Mutational analysis of a nanobody designed against a plasmid stabilization protein

The target is a plasmid stabilization protein from Pseudomonadota: MKLVFSREARDDFVRLRTFIAEHDAAAAERIARALVQGIGRLTRHPRLGKRVAIAPEEFAPDEIRDWLVSAYVVRYLVLGDRVVVLRIWHEKEDRP

The starting nanobody, numbered sequentially along the chain, is: EVQLVESGGGLVQAGGSLRLSCVASGIPLGDYLTAWYRQPPGNERDWVATIMFDKTKYADSVKGRFTVSRDNAKNTLYLQMNSLEPEDTATYYCWDGVRFIWGQGTLVTVSS

Modelled complex:
């Protein structure tokens, strides 16, 4: 399957890497590699992620999923021959 | 400010048609994932239709009557509703699946 990043996901990746690098450049590089490798698994195993809950007992369409890579949530979309990474955030962030 | 704003709701007779719009401001909708949901009076919110790139999906109750579409140049999601029935009465919500943002809703009332 092909791996595609949304504009928002690319911005998220830059934001996260920049923030970490301001405190620990070596950690920023390790985490970036771990994210790329973890996300790469989705091209062979696109259903590794969990369905996304909108509310108690209400789920988003089955094509959208969340996959935890280390401490980072990767929200992605499975469409035909593509895995589209929509967002990336740290699990401690209060984000979508 | 990031917002989704629905419009086009109103009162319509059974058998009639309405076109709902959802305009995004502060963000581009993009092609990835947007949807319509509805909440009938006194009931839970139900999924209506989804558009992901050029793929569309519909709830069984609206198949063949409703059409979802998107115009990225206008940053707008549409729901064309035909052959309306009283059971379609609800507040209709636009949803952005990239940012998990809801609009404030537009009321559709279908009378006999």
């Amino acid at each position: 399957m092909k791996l595609v990043f949304s504009r928002e996901a690319r911005d998220d990746f830059v934001r996260l890497r920049t923030f970490i690098a301001e405190h620990d450049a070596a950690a920023a590089e390790r985490i970036a590699r771990a994210l790329v490798q973890g996300i790469g698994r989705l091209t062979r195993h696109p259903r590794l992620g969990k369905r996304v809950a909108i509310a108690p007992e209400e789920f988003a369409p089955d094509e959208i999923r969340d996959w935890l890579v280390s401490a980072y949530v990767v929200r992605y979309l499975v469409l035909g021959d593509r895995v589209v990474v929509l967002r990336i955030w740290h699990e401690k962030e209060d984000r979508p | 400010e990031v917002q989704l704003v629905e419009s086009g709701g109103g009162l319509v007779q059974a058998g009639g048609s309405l076109r709902l719009s959802c305009v995004a401001s502060g963000i581009p909708l993009g092609d990835y994932l947007t949807a319509w949901y509805r909440q009938p009076p006194g009931n839970e919110r139900d999924w209506v239709a989804t558009i992901m790139f050029d793929k569309t999906k519909y709830a069984d109750s609206v198949k063949g009557r409703f059409t979802v579409s998107r115009d990225n140049a206008k940053n707008t999601l549409y729901l064309q509703m035909n052959s309306l029935e009283p059971e379609d009465t609800a507040t209709y919500y636009c949803w952005d699946g990239v940012r998990f943002i809801w609009g404030q809703g537009t009321l559709v009332t279908v009378s006999s």

All structures and outcomes below are computed, and none has been confirmed by experiment.

The CDR2 mutation Met52Arg is predicted to impair binding relative to the starting nanobody, which serves as the template. Met52 lies against target Glu63 and Leu79, whereas the mutant cannot be placed reliably. Arginine could in principle pair with Glu63, but its charge may suit the nonpolar Leu79 poorly.

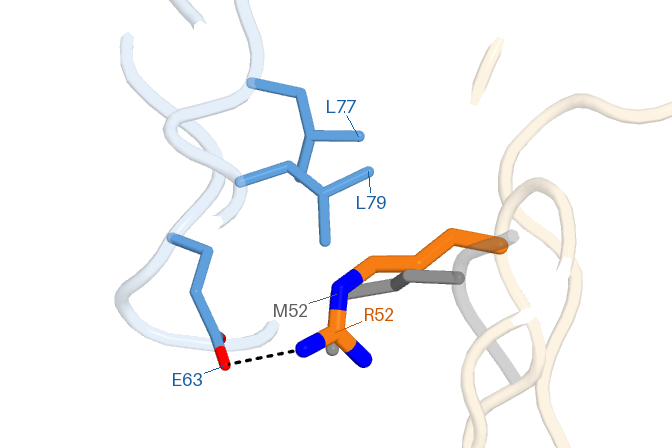
Met52Arg near target Glu63, Leu77 and Leu79, with the old side chain in gray, the new one in orange and target residues in blue. Throughout, dashed lines are the polar contacts of just the one model drawn; only those that persist from model to model count as bonds in the text.

The Pro28Lys/Met52Glu mutant underperforms in silico. Pro28 in CDR1 only grazes target Arg7, and the new contacts are uncertain. Each mutation could bring like charges together, Lys28 with target Arg7 and Glu52 with target Glu63, but their effects are not separated.

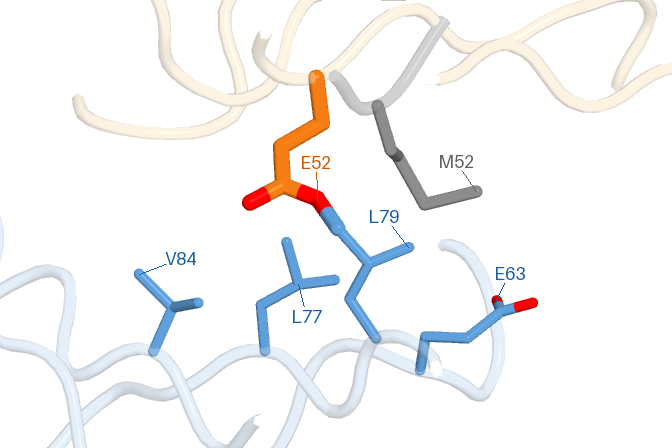
Met52Glu with target Glu63, Leu77, Leu79 and Val84.

In CDR3, Arg99Asn with Phe100Arg gives a poorer predicted binder. In the template, Arg99 forms a salt bridge with target Glu8, and Phe100 rests on target Val52, Ile54, Ile64 and Arg75. No dependable pose emerges, perhaps because the mutant both loses the ion pair and presents a charge to a largely hydrophobic patch.

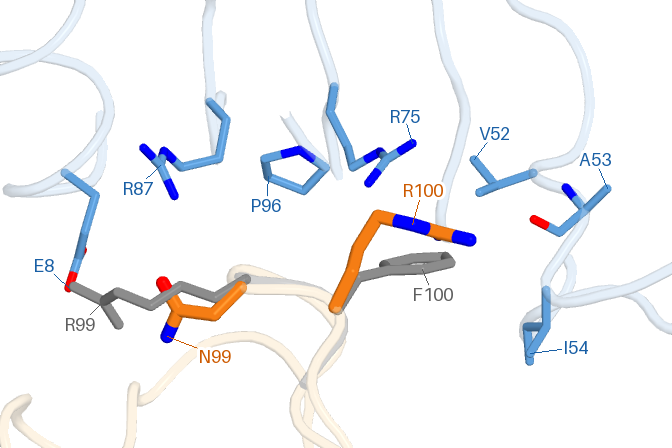
Arg99Asn and Phe100Arg overlaid on the template pose, with target Glu8, Val52, Ile54 and Arg75.

The Lys57Glu/Arg99His mutant is predicted to bind worse. Lys57 and Arg99 pair with target Glu63 and Glu8, respectively. The new geometry is unresolved, but reversing one charge and largely removing the other plausibly costs both salt bridges.

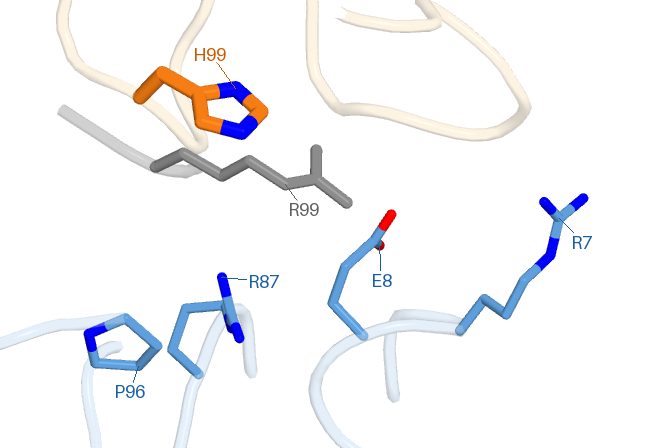
Arg99His beside target Arg7, Glu8 and Arg87.

Tyr32Gln in CDR1 leaves predicted binding essentially unchanged, and the template is kept. Tyr32 contacts target Ser6, Val84 and Leu86. The aromatic ring may be dispensable, although the mutant model is too uncertain to show how glutamine would compensate.

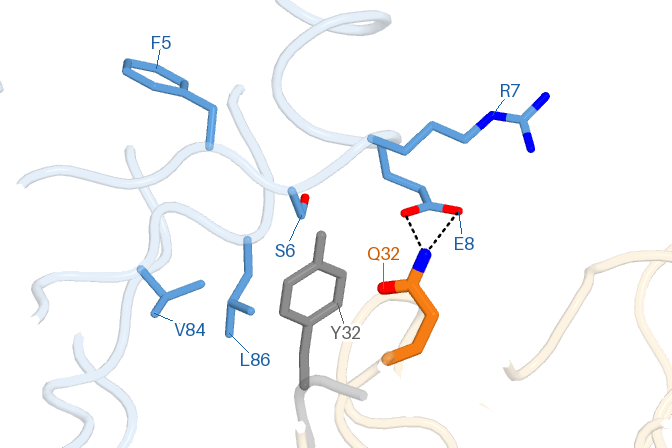
Tyr32Gln with target Ser6, Val84 and Leu86.

At the same position, Tyr32Gly underperforms in silico. Glycine has no side chain to lay against target Ser6, Val84 and Leu86, and the mutant has no well-defined placement. Comparison with glutamine suggests that some bulk is useful here, or that glycine makes the loop too flexible.

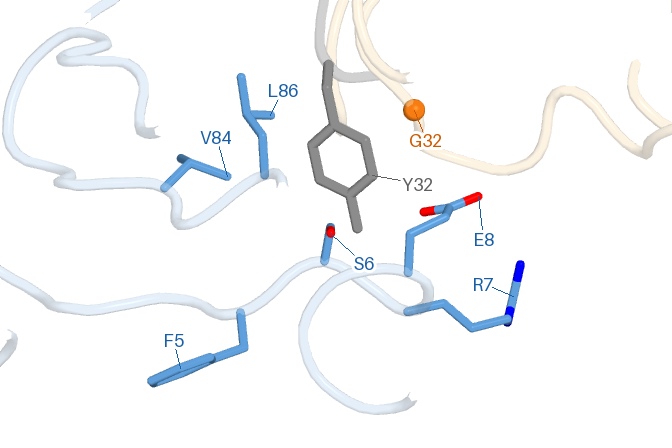
Tyr32Gly with target Ser6, Val84 and Leu86.

Combining Leu33Asp with Lys57Glu is predicted to impair binding. The template's Leu33 touches target Ile64, and its Lys57 pairs with target Glu63. The new contacts cannot be assigned, but one carboxylate would presumably face a hydrophobic side chain and the other a like charge.

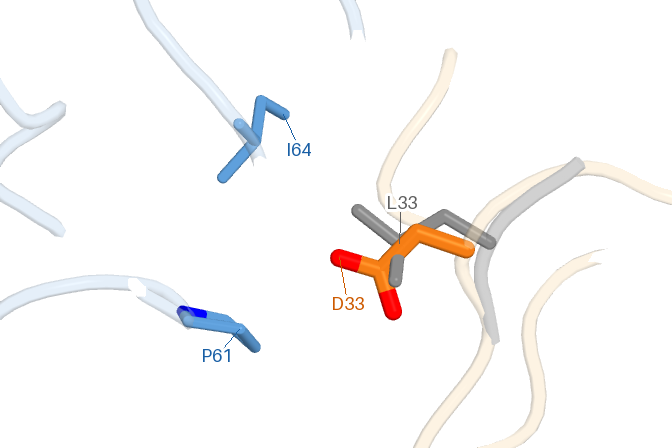
Leu33Asp overlaid on the template pose, with target Pro61 and Ile64.

The CDR2 mutant Lys55Leu is a poorer predicted binder. Lys55 lies against target Leu79, which would seem a reasonable partner for leucine. The mutant lacks a reliable pose, and the contacts do not explain the result.

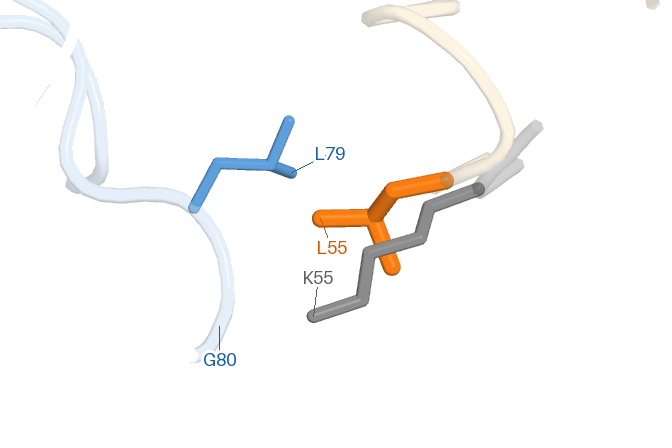
Lys55Leu near target Leu79 and Gly80.

With Tyr32Leu and Val98Met together, the nanobody is predicted to bind worse. Tyr32 covers target Ser6, Val84 and Leu86, while Val98 meets target Glu8. Both replacements are hydrophobic, so a mismatch of shape is possible, but neither can be positioned with confidence or blamed individually.

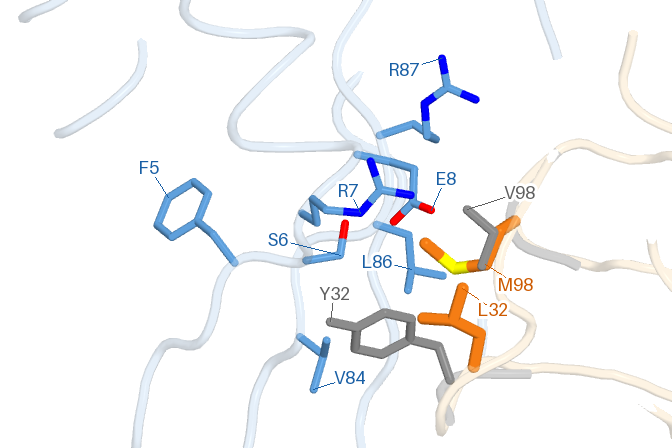
Tyr32Leu and Val98Met overlaid on the template pose, with target Ser6, Glu8, Val84 and Leu86.

The Asp31Pro/Arg99Lys mutant far outperforms the template in silico and replaces it. Neither residue at position 31 contacts the target steadily. Lys99 keeps the salt bridge to target Glu8 without the former close approach to the like-charged target Arg7. The pose also shifts: nanobody Trp47 and Thr50 reach target Phe59, and Met52 exchanges target Leu79 for Ile64. Meanwhile, nanobody Tyr37 leaves target Ile54, and Arg45 loses its salt bridge to target Glu58. Proline may stiffen CDR1 and lysine may ease repulsion, but the gain belongs to the pair.

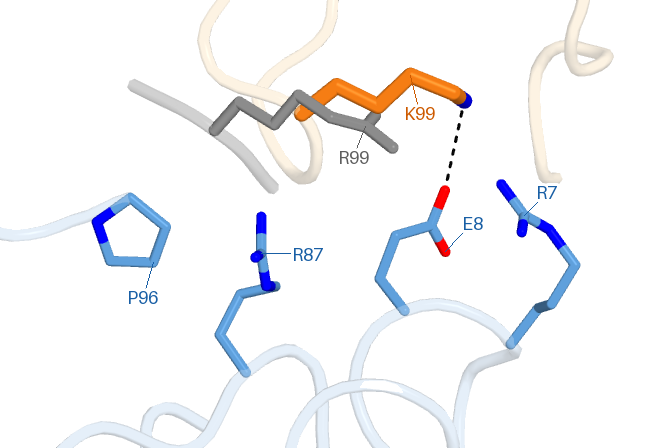
Arg99Lys with target Arg7, Glu8 and Arg87.

On this template, Lys55Tyr with Val98Met is predicted to impair binding severely. Lys55 now touches target Leu79 and pairs with target Glu63. Val98 contacts target Glu8, Leu86 and Arg87, with a backbone hydrogen bond to the last. The mutant cannot be placed reliably; loss of the salt bridge and crowding by the longer methionine are both possible causes.

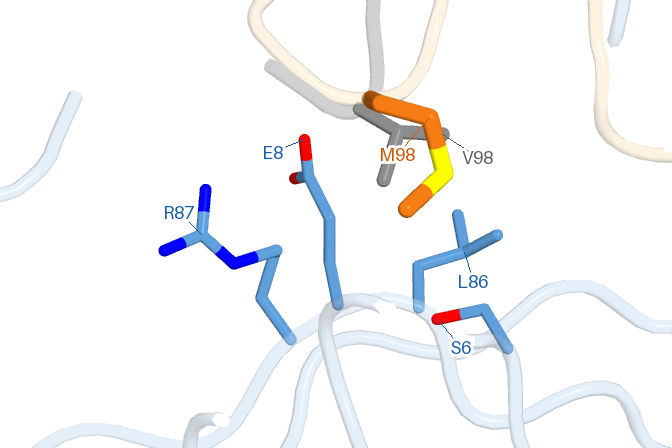
Val98Met among target Ser6, Glu8, Leu86 and Arg87.

Leu33Ile is predicted to improve binding and is carried forward. Leu33 contacts only target Ile64, whereas Ile33 also reaches target Pro61 and Leu77, suggesting that the β-branched shape fits this hydrophobic surface more closely. The pose moves again, and nanobody Tyr32 gains a hydrogen bond to the backbone of target Arg7. Nanobody Tyr37 returns to target Ile54, Met52 moves from target Ile64 back to Leu79, and Trp47 and Thr50 release target Phe59.

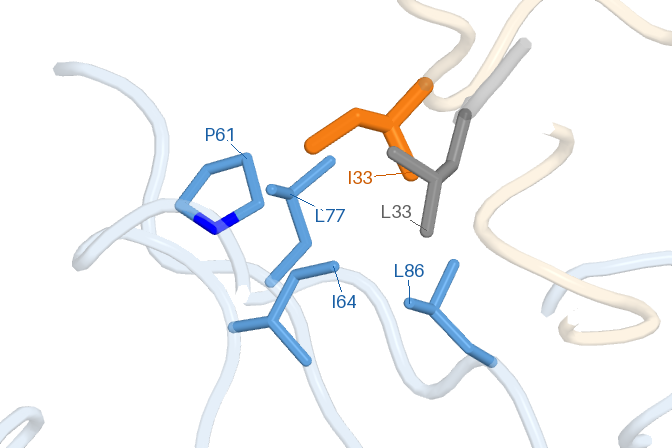
Leu33Ile with target Pro61, Ile64, Leu77 and Leu86.

The Asp54Glu/Lys99Arg mutant is a better predicted binder and becomes the template. Nanobody position 54 makes no steady contact before or after. In the preceding pose, Lys99 no longer pairs with target Glu8 and sits near the like-charged target Arg87. Arg99 remains near Arg87 but restores the salt bridge, and nanobody Phe100 gains contact with target Ala60. The recovered ion pair is a plausible explanation, although Glu54 may contribute indirectly. The result also cautions against reading the earlier gain as a general preference for Lys99.

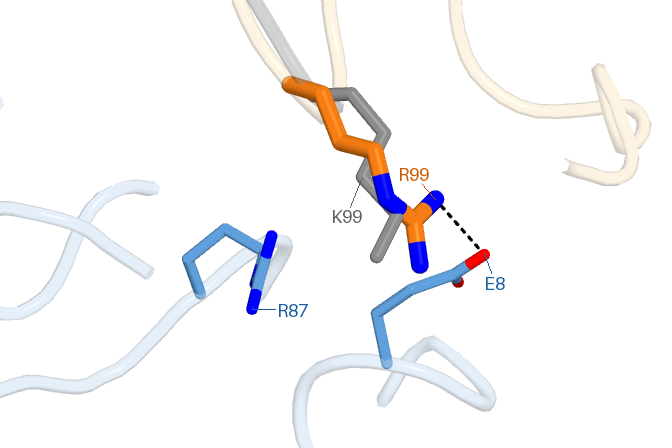
Lys99Arg with target Glu8 and Arg87.

Met52Leu underperforms by a wide margin in silico. Met52 spans target Glu63, Leu77 and Leu79, and no trustworthy pose is obtained with leucine. Hydrophobicity alone thus seems insufficient, and the site may need the reach and flexibility of unbranched methionine.

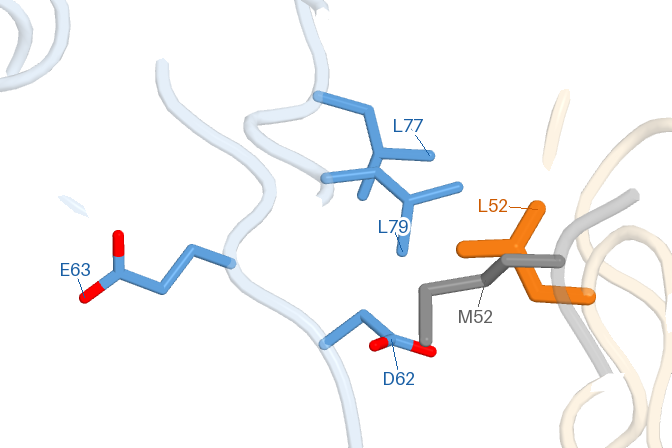
Met52Leu near target Glu63, Leu77 and Leu79.

Gly97Phe with Val98Asn yields a far poorer predicted binder. Gly97 just brushes target Ile64 and Leu86, and Val98 lies against target Glu8 and Arg87. The mutant's contacts are undetermined, but a phenyl ring may find no room at position 97, and polar asparagine may not reproduce the packing of valine.

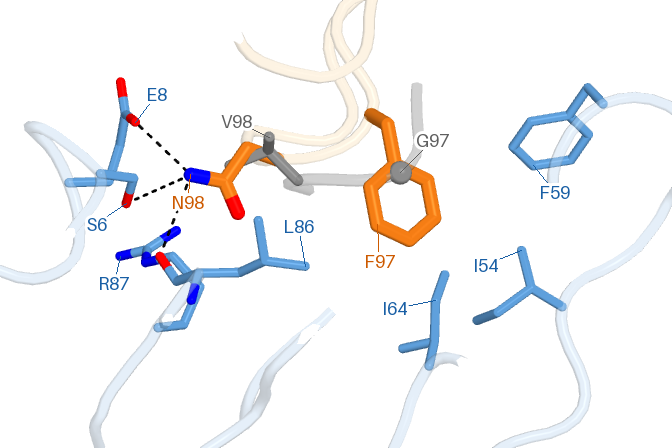
Gly97Phe and Val98Asn with target Glu8, Ile64, Leu86 and Arg87.

The Met52Leu/Phe100Gly mutant is predicted to bind much worse. It alters the side chain facing target Glu63, Leu77 and Leu79, removes the ring that contacts target Val52, Ala60, Ile64, Arg75 and Arg95, and gives no reliable pose. Losing the ring is probably costly, but Met52Leu alone already causes a large drop.

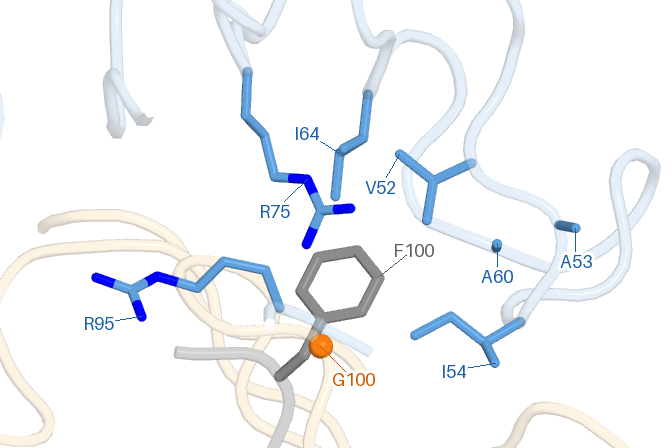
Phe100Gly with target Val52, Ala60, Ile64, Arg75 and Arg95.

The best design overall carries Asp31Pro, Leu33Ile and Asp54Glu, with position 99 returned to arginine. It is predicted to bind far better than the starting nanobody, and its interface is modelled with confidence. Its sequence is: EVQLVESGGGLVQAGGSLRLSCVASGIPLGPYITAWYRQPPGNERDWVATIMFEKTKYADSVKGRFTVSRDNAKNTLYLQMNSLEPEDTATYYCWDGVRFIWGQGTLVTVSS

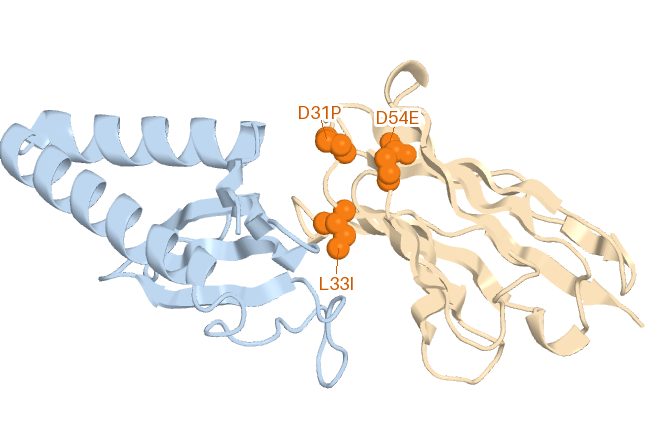
The final complex, with the target in pale blue, the nanobody in pale orange and the side chains that differ from the start as orange spheres.

The predictions favor a binder that covers this target's hydrophobic surface with closely fitted side chains. Isoleucine is preferred to leucine at position 33, against target Pro61, Ile64 and Leu77, and methionine to leucine or arginine at position 52, against target Glu63, Leu77 and Leu79. Nanobody Phe100 and the unvaried Trp95, Tyr37 and Trp102 supply aromatic packing around target Val52, Ile54, Ala60 and Ile64, while Phe53, also unvaried, covers target Leu79 and Val84. Position 32 suits tyrosine and, in the starting design, tolerates glutamine but not glycine.

The favored design also offers positive charges to the target's glutamates, pairing nanobody Arg45, Lys57 and Arg99 with target Glu58, Glu63 and Glu8. Pro31 and Glu54 accompany predicted gains without steady contacts of their own. The predictions argue against replacing Met52 or Lys55 and, on evidence from double mutants only, against acidic residues at positions 33 and 57, bulk at position 97, and replacement of Val98 or Phe100.